Target (a coil containing protein from unclassified Caudoviricetes): MKLTLKTCLARADELGIEIHGDPSYRGDCPLEDSDLASFFAWDRYNYPQYESLIFHCETEFNPTSDSSYAYHTKSKAKGRLDGIADIVCLPVSSGAPAFLCELKRLDISKSLASKKRKEHFETQLLLLSSQKSFGNIAIVALGLEATRTAFKEYIDEYGKS

Starting design (a 91-residue minibinder): MLDYDINDPEERKAAAKLVIAFIAYGDQVFPDEPEFREKQRELYAKYPEIDEEFIEENPEFLEEVLAFFAKKPSEEQLEKLLAFYEKHPDQ

Modelled complex:
């Protein structure tokens, strides 16, 4: 099957994964890492009561020729999960679902420009779909504001008053 | 670097990589270069679904971007772009 931006977006729909934001936006925008850092700064300021529940699972590694095999084997043995969502929030109240959000650039075409990035996105969507099948909130969000809005909505619905 | 022979499959792949790096990271590497910003906005207005597969199917697009690179950026700037792309393979 040919991987295009269009087929990646259709795949999210097939799997029932909502994409929050505007997938047709094209323009200058921050890197994913910049938006992710901004999200956590905003979150810690606005929701310090949930600080121990929300985190980013770092899956990037520093490849070296000899250590890359050993690093990957050791990291996977310790529970690294390739493709896990950028933002994970454990349930904020009794009976609440977890919140998982894959953050993509505001201009999603920049996040998915190469075949490798589209293949990785499929892995991410499958993990989000698996999380959704267990009753968790599992979404894709395009850029900082969509991510903030989705988390505010999650907290408004499930957070403790 | 700017004299790619797009009829050579390996040189065509190298040129496509440069164009992908420009599409994905031109706004980060060249934030203060108005000609790059204008060209990138022009390309997205004209071709809203640019990706590696689009380039493979549309050799005229590849030629358009390479012609721009031959006229505007220094080789140093293009090397910076490729180095940035190699540092951010998953974004």

The site on the target was mostly charged. It took in a loop from R26 to L31, the acidic E32 and D33, a lysine- and arginine-rich stretch from R105 to K118, and a few residues near the N-terminus. Nothing was measured in a lab, so every structure and outcome here is a computer prediction. Below, residues belong to the binder unless marked as the target's.

The first mutant combined R37Y, E52Y and E53F. R37 had formed a salt bridge with target D28, E52 had lain along target A113 to K115, hydrogen bonding to the backbone, and E53 had rested against target K2. Predicted binding was far weaker, and no reliable complex emerged. Trading charges for aromatic rings probably suited this polar surface badly, though no single swap could be blamed.

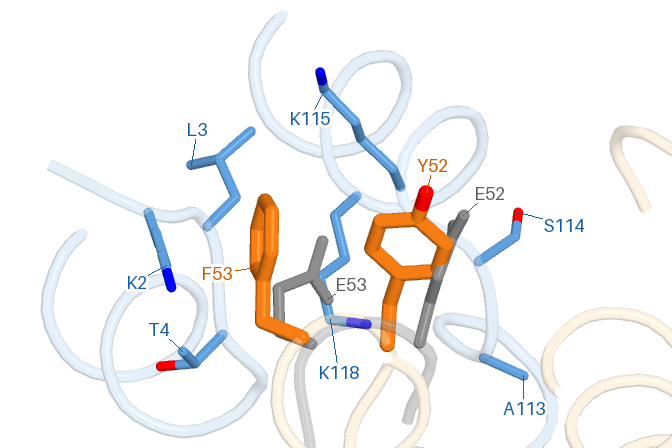
E52Y and E53F near target K2 and A113 to K115, with old side chains in gray, new ones in orange and target residues in blue. Only one of the repeated predictions is pictured each time, with dashes for its possible hydrogen bonds; the text counts only contacts that most of the models share.

Q40R, also made on the starting design, replaced a helix 2 glutamine that only grazed target K110. It was computed to be favorable, and this mutant became the parent sequence. R40 took over the salt bridge to target D28 from R37, and Y44 gained a hydrogen bond to the same aspartate. Position 40 seemed the better place from which to reach that carboxylate.

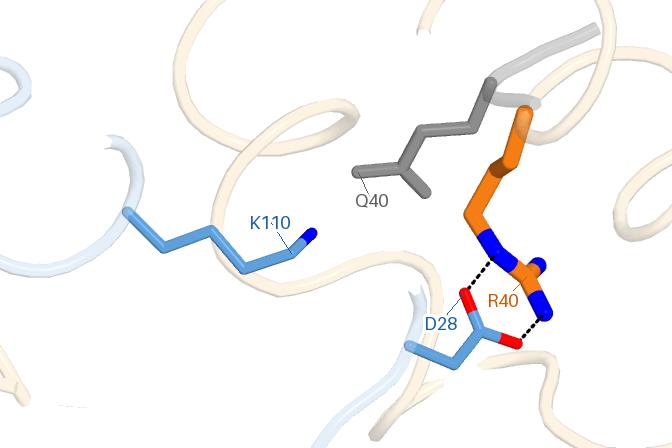
Q40R beside target D28 and K110.

E49K reversed the charge of a loop residue that touched target L5, hydrogen bonded to its backbone and paired with target K118. The result was a much poorer predicted binder, with no dependable placement on the target. The lysine was probably repelled by this basic patch.

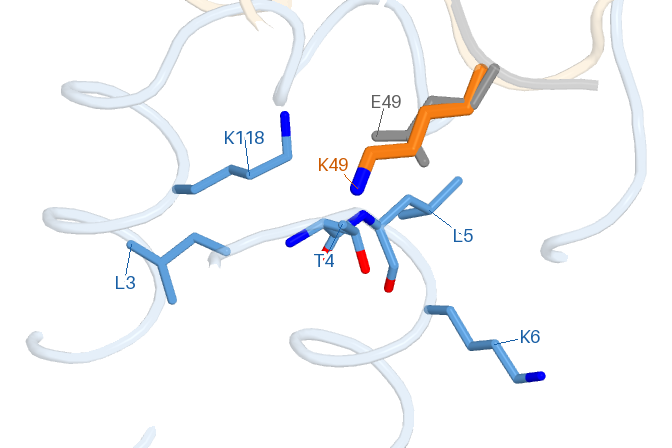
E49K laid onto the parent's pose, near target L5, K6 and K118.

A24T, F61M and E63Q came together. In helix 1, A24 had hydrogen bonded through its backbone to target R105, while the two helix 4 residues had no lasting target contact. Predicted binding was stronger, and all three swaps joined R40 in the parent sequence. T24 kept the backbone bond and also leaned on target K110, and I20 now met target A113, although E49 lost its hydrogen bond and salt bridge. The added packing may have helped, but the swaps were not tested separately.

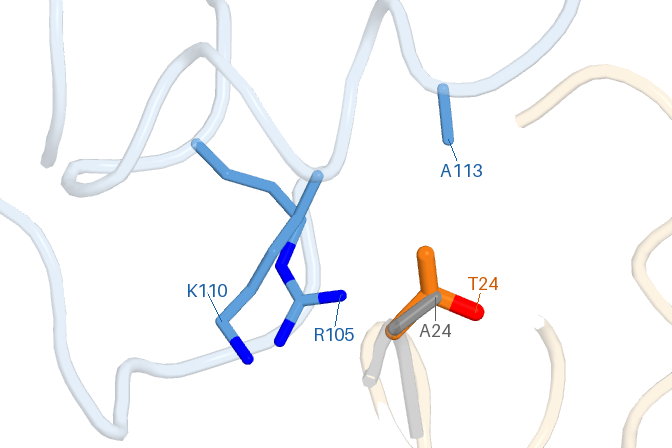
A24T among target R105, K110 and A113.

P73F changed a loop proline that made no consistent contact with the target. The swap was predicted to improve binding and was carried forward. F73 did not engage the target either, so the contacts left this gain unexplained.

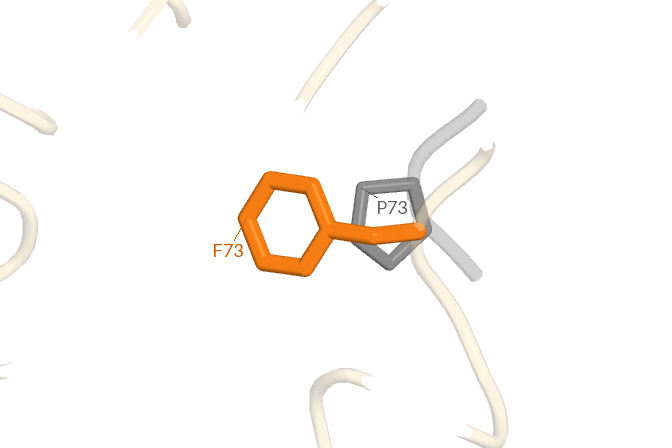
P73F, with no target residue close enough to draw.

In helix 5, F84L replaced a ring that just brushed target L31. This was computed to be unfavorable. L84 had no stable partner on the target, and a salt bridge from D90 to target K116 disappeared, though Y85 picked up target R117. The ring may have helped position the binder's C-terminal end.

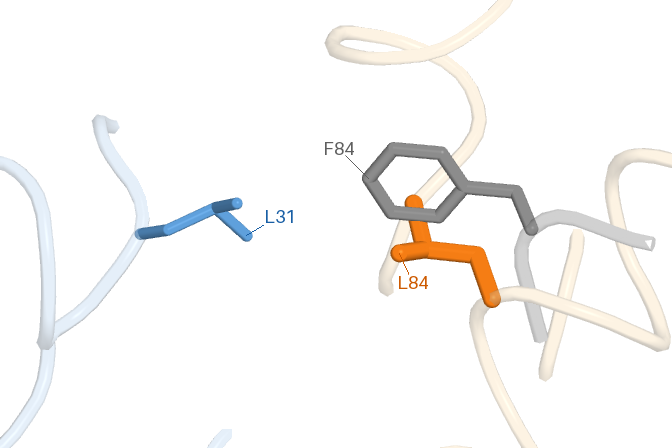
F84L next to target L31.

R40A removed the arginine paired with target D28, and predicted binding became far weaker. A40 fell short of the target, and Y44 lost its hydrogen bond to target D28 along with its packing against target G27 and K110. R37 resumed the salt bridge without making up the loss, which suggested that R40 both supplied a charge and helped seat Y44.

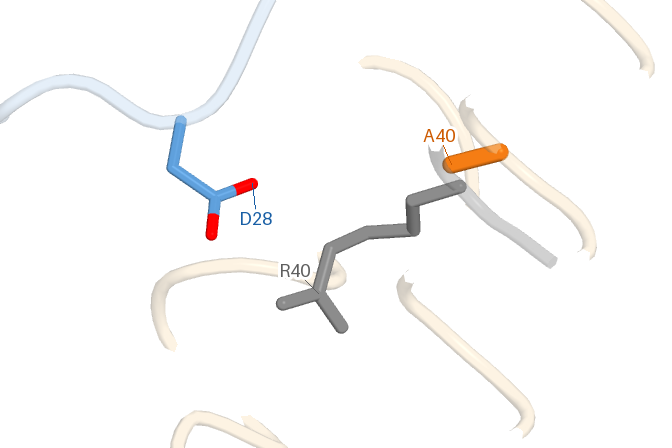
R40A facing target D28.

F84N put a small polar residue in place of the ring that skimmed target L31. The mutant was a poorer predicted binder, and N84 made no persistent target contact. Since leucine had also lost ground, the size or shape of phenylalanine probably mattered beyond simple hydrophobicity.

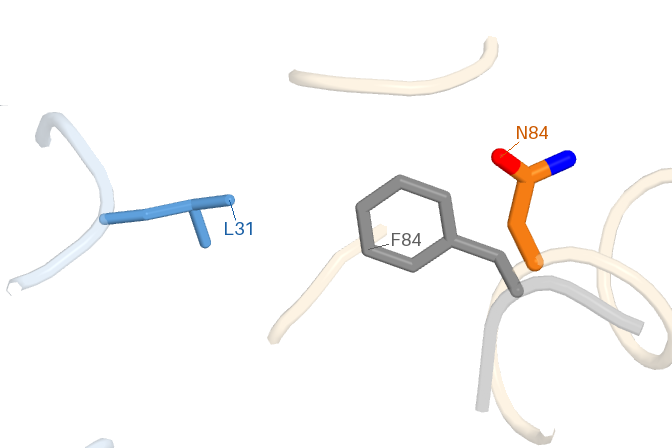
F84N next to target L31.

T24F enlarged the residue that lay against target K110 and bonded through its backbone to target R105. It was predicted to impair binding. F24 kept both contacts and reached target A113, but I20 lost its own contact there, and Y44 lost its hydrogen bond to target D28. The ring likely gained its contact at the expense of its neighbors.

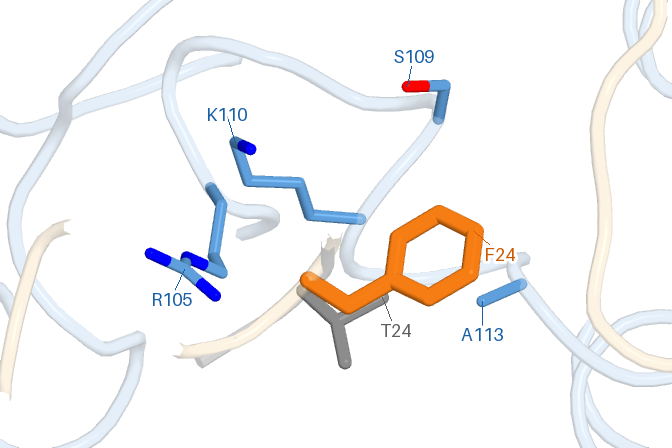
T24F among target R105, S109, K110 and A113.

The next mutant carried T24M, Y44N and D51I. T24 had contacted target R105 and K110, Y44 had covered target R26 to D28 and hydrogen bonded to target D28 and K110, and loop residue D51 had touched target A113 and paired with target K118. The set was computed to be strongly unfavorable. M24 added target A113, but N44 retained only target R26, and I51 could not form the salt bridge. Losing the tyrosine's broad contact and a charge pair plausibly outweighed the new packing.

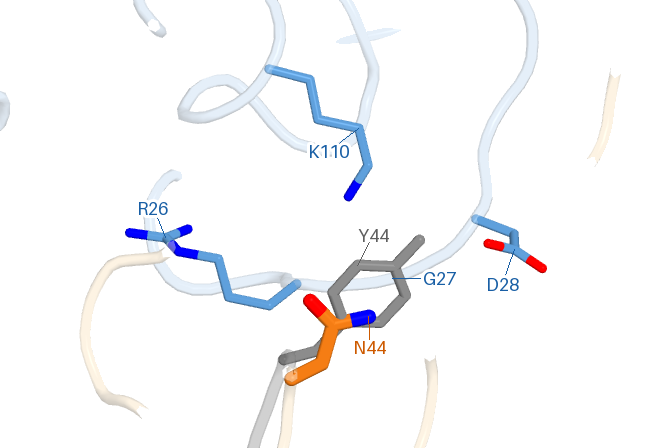
Y44N beside target R26, G27, D28 and K110.

R37Y, E57R and H88L altered a helix 3 glutamate paired with target K2 and two marginal contacts, R37 with target D28 and H88 with target L31. Predicted binding was much weaker, and the binding mode could not be trusted. An arginine facing a lysine was one likely cause, although R37Y had also been present in the first mutant.

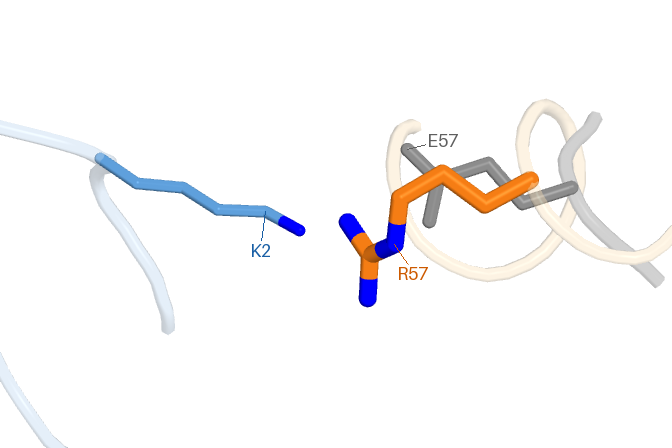
E57R near target K2.

D27E lengthened a helix 1 aspartate that bridged target R105 and K110 and hydrogen bonded to the backbone of target C29, despite sitting close to the like-charged target D28. This gave a poorer predicted binder. E27 preserved those contacts, but the hydrogen bonds from I23 to target K110 and from Y44 to target D28 were gone. The extra methylene probably nudged the surrounding interface out of register.

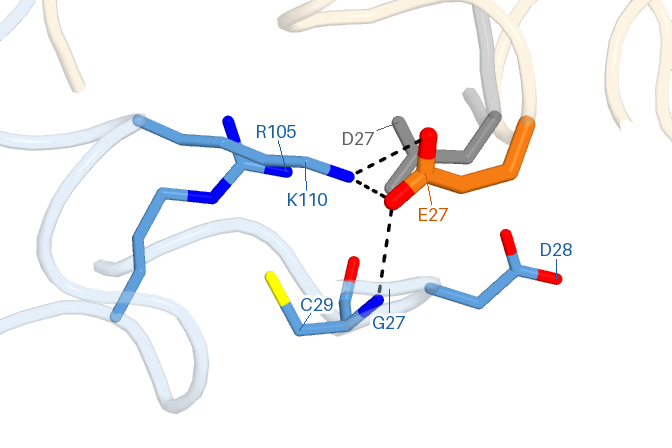
D27E among target D28, C29, R105 and K110.

T24Y, E57D and Q91L were tried together. The old residues had engaged target R105 and K110 (T24), target K2 (E57) and, through a hydrogen bond, target D33 (Q91). The combination was predicted to impair binding. Y24 reached target A113, with the same losses at I20 and Y44 seen for F24. The shorter D57 no longer held target K2, and L91 lay against target R117 instead of its old partner. Any of these could have contributed.

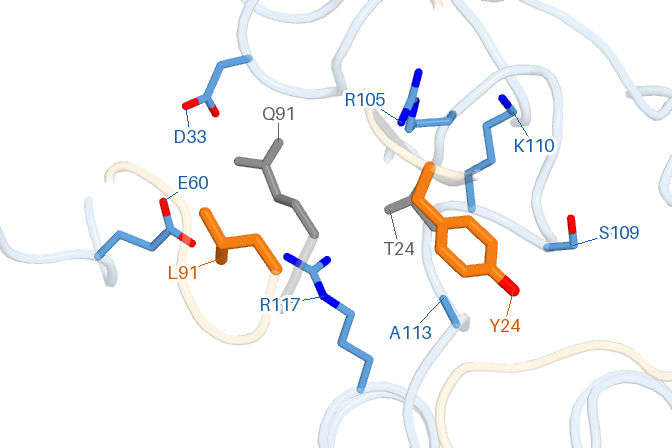
Q91L and T24Y, with target D33, R105, K110, A113 and R117.

Another mutant joined T24S, E49D and E53R. In the parent sequence, T24 touched target R105 and K110, E49 now paired with target R26, and E53 rested on target K2. Predicted binding was weaker. D49 kept its salt bridge and S24 its backbone bond, but the packing of position 24 on target K110 was lost, and R53 brought a positive charge up to target K2. The missing methyl group and the repulsion were both reasonable suspects.

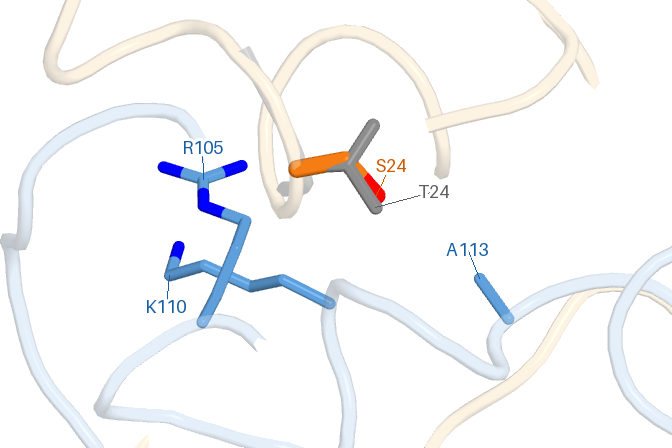
T24S among target R105, K110 and A113.

I20F, Y44I and E57L changed the isoleucine on target A113, the tyrosine spanning target R26 to D28 and K110, and the glutamate paired with target K2. They were computed to be highly unfavorable, leaving no credible pose to inspect. Crowding at position 20 or the loss of polar groups at 44 and 57 might have been responsible.

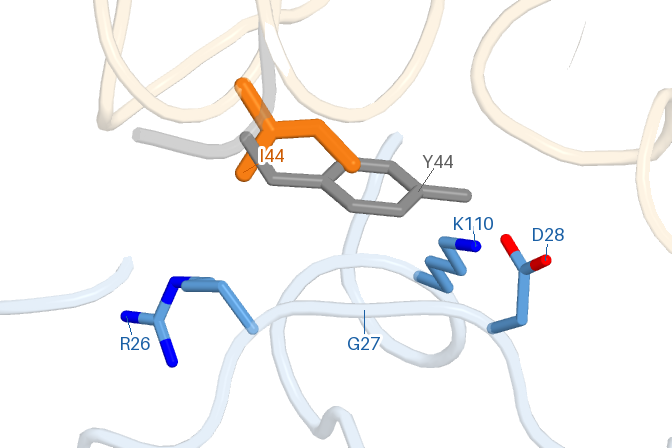
Y44I beside target R26, G27, D28 and K110.

R40I, Y44L and H88R replaced the arginine and tyrosine that gripped target D28, plus a loop histidine at the edge of target L31. The mutant was a poorer predicted binder. I40 and L44 made only glancing contacts, while R88 formed a salt bridge with target D33 and a backbone hydrogen bond to target R117. Those additions may explain why the drop was smaller than for R40A, but H88R was never tried alone.

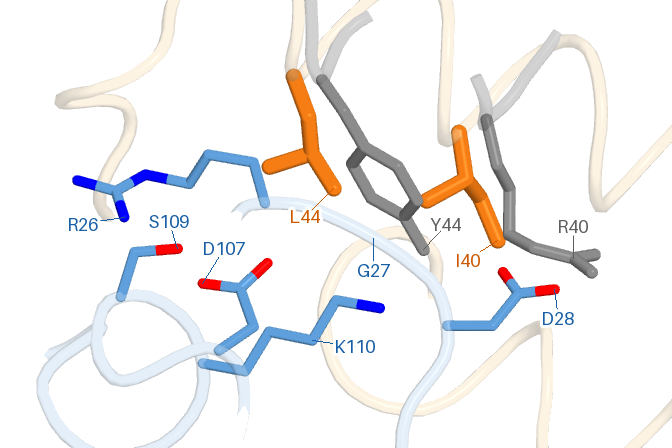
Y44L and R40I near target R26 to D28, D107, S109 and K110.

The best design overall carried A24T, Q40R, F61M, E63Q and P73F. It was a far better predicted binder than the starting design, with a confidently modelled interface.

Final design: MLDYDINDPEERKAAAKLVIAFITYGDQVFPDEPEFREKRRELYAKYPEIDEEFIEENPEMLQEVLAFFAKKFSEEQLEKLLAFYEKHPDQ

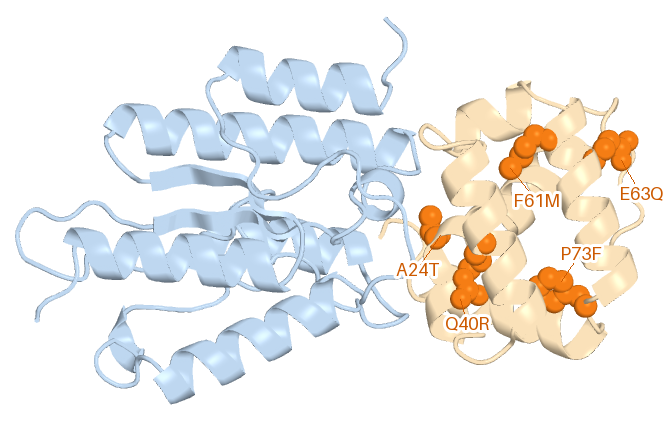
The final complex, with the target in pale blue, the binder in pale orange and the side chains that differ from the start as orange spheres.

The predictions favored a binder that held target D28 with an arginine at 40 and a tyrosine at 44, while a short aspartate at 27 bridged target R105 and K110. Single swaps supported R40 and D27, whereas the case for Y44 rested on its contacts and on combined swaps. Around this core, the preferred design had a compact threonine at 24, isoleucine at 20 against target A113, and Y25 and Q28 against target L31. Acidic residues at 49, 51, 57 and 90 met target R26, K118, K2 and K116, respectively. Phenylalanine was favored at 73 and 84 despite little or no direct contact. The predictions argued against aromatic bulk at 24, a longer acid at 27, losing the polar groups at 40 and 44, and positive charges facing the target's basic rim, most clearly at 49.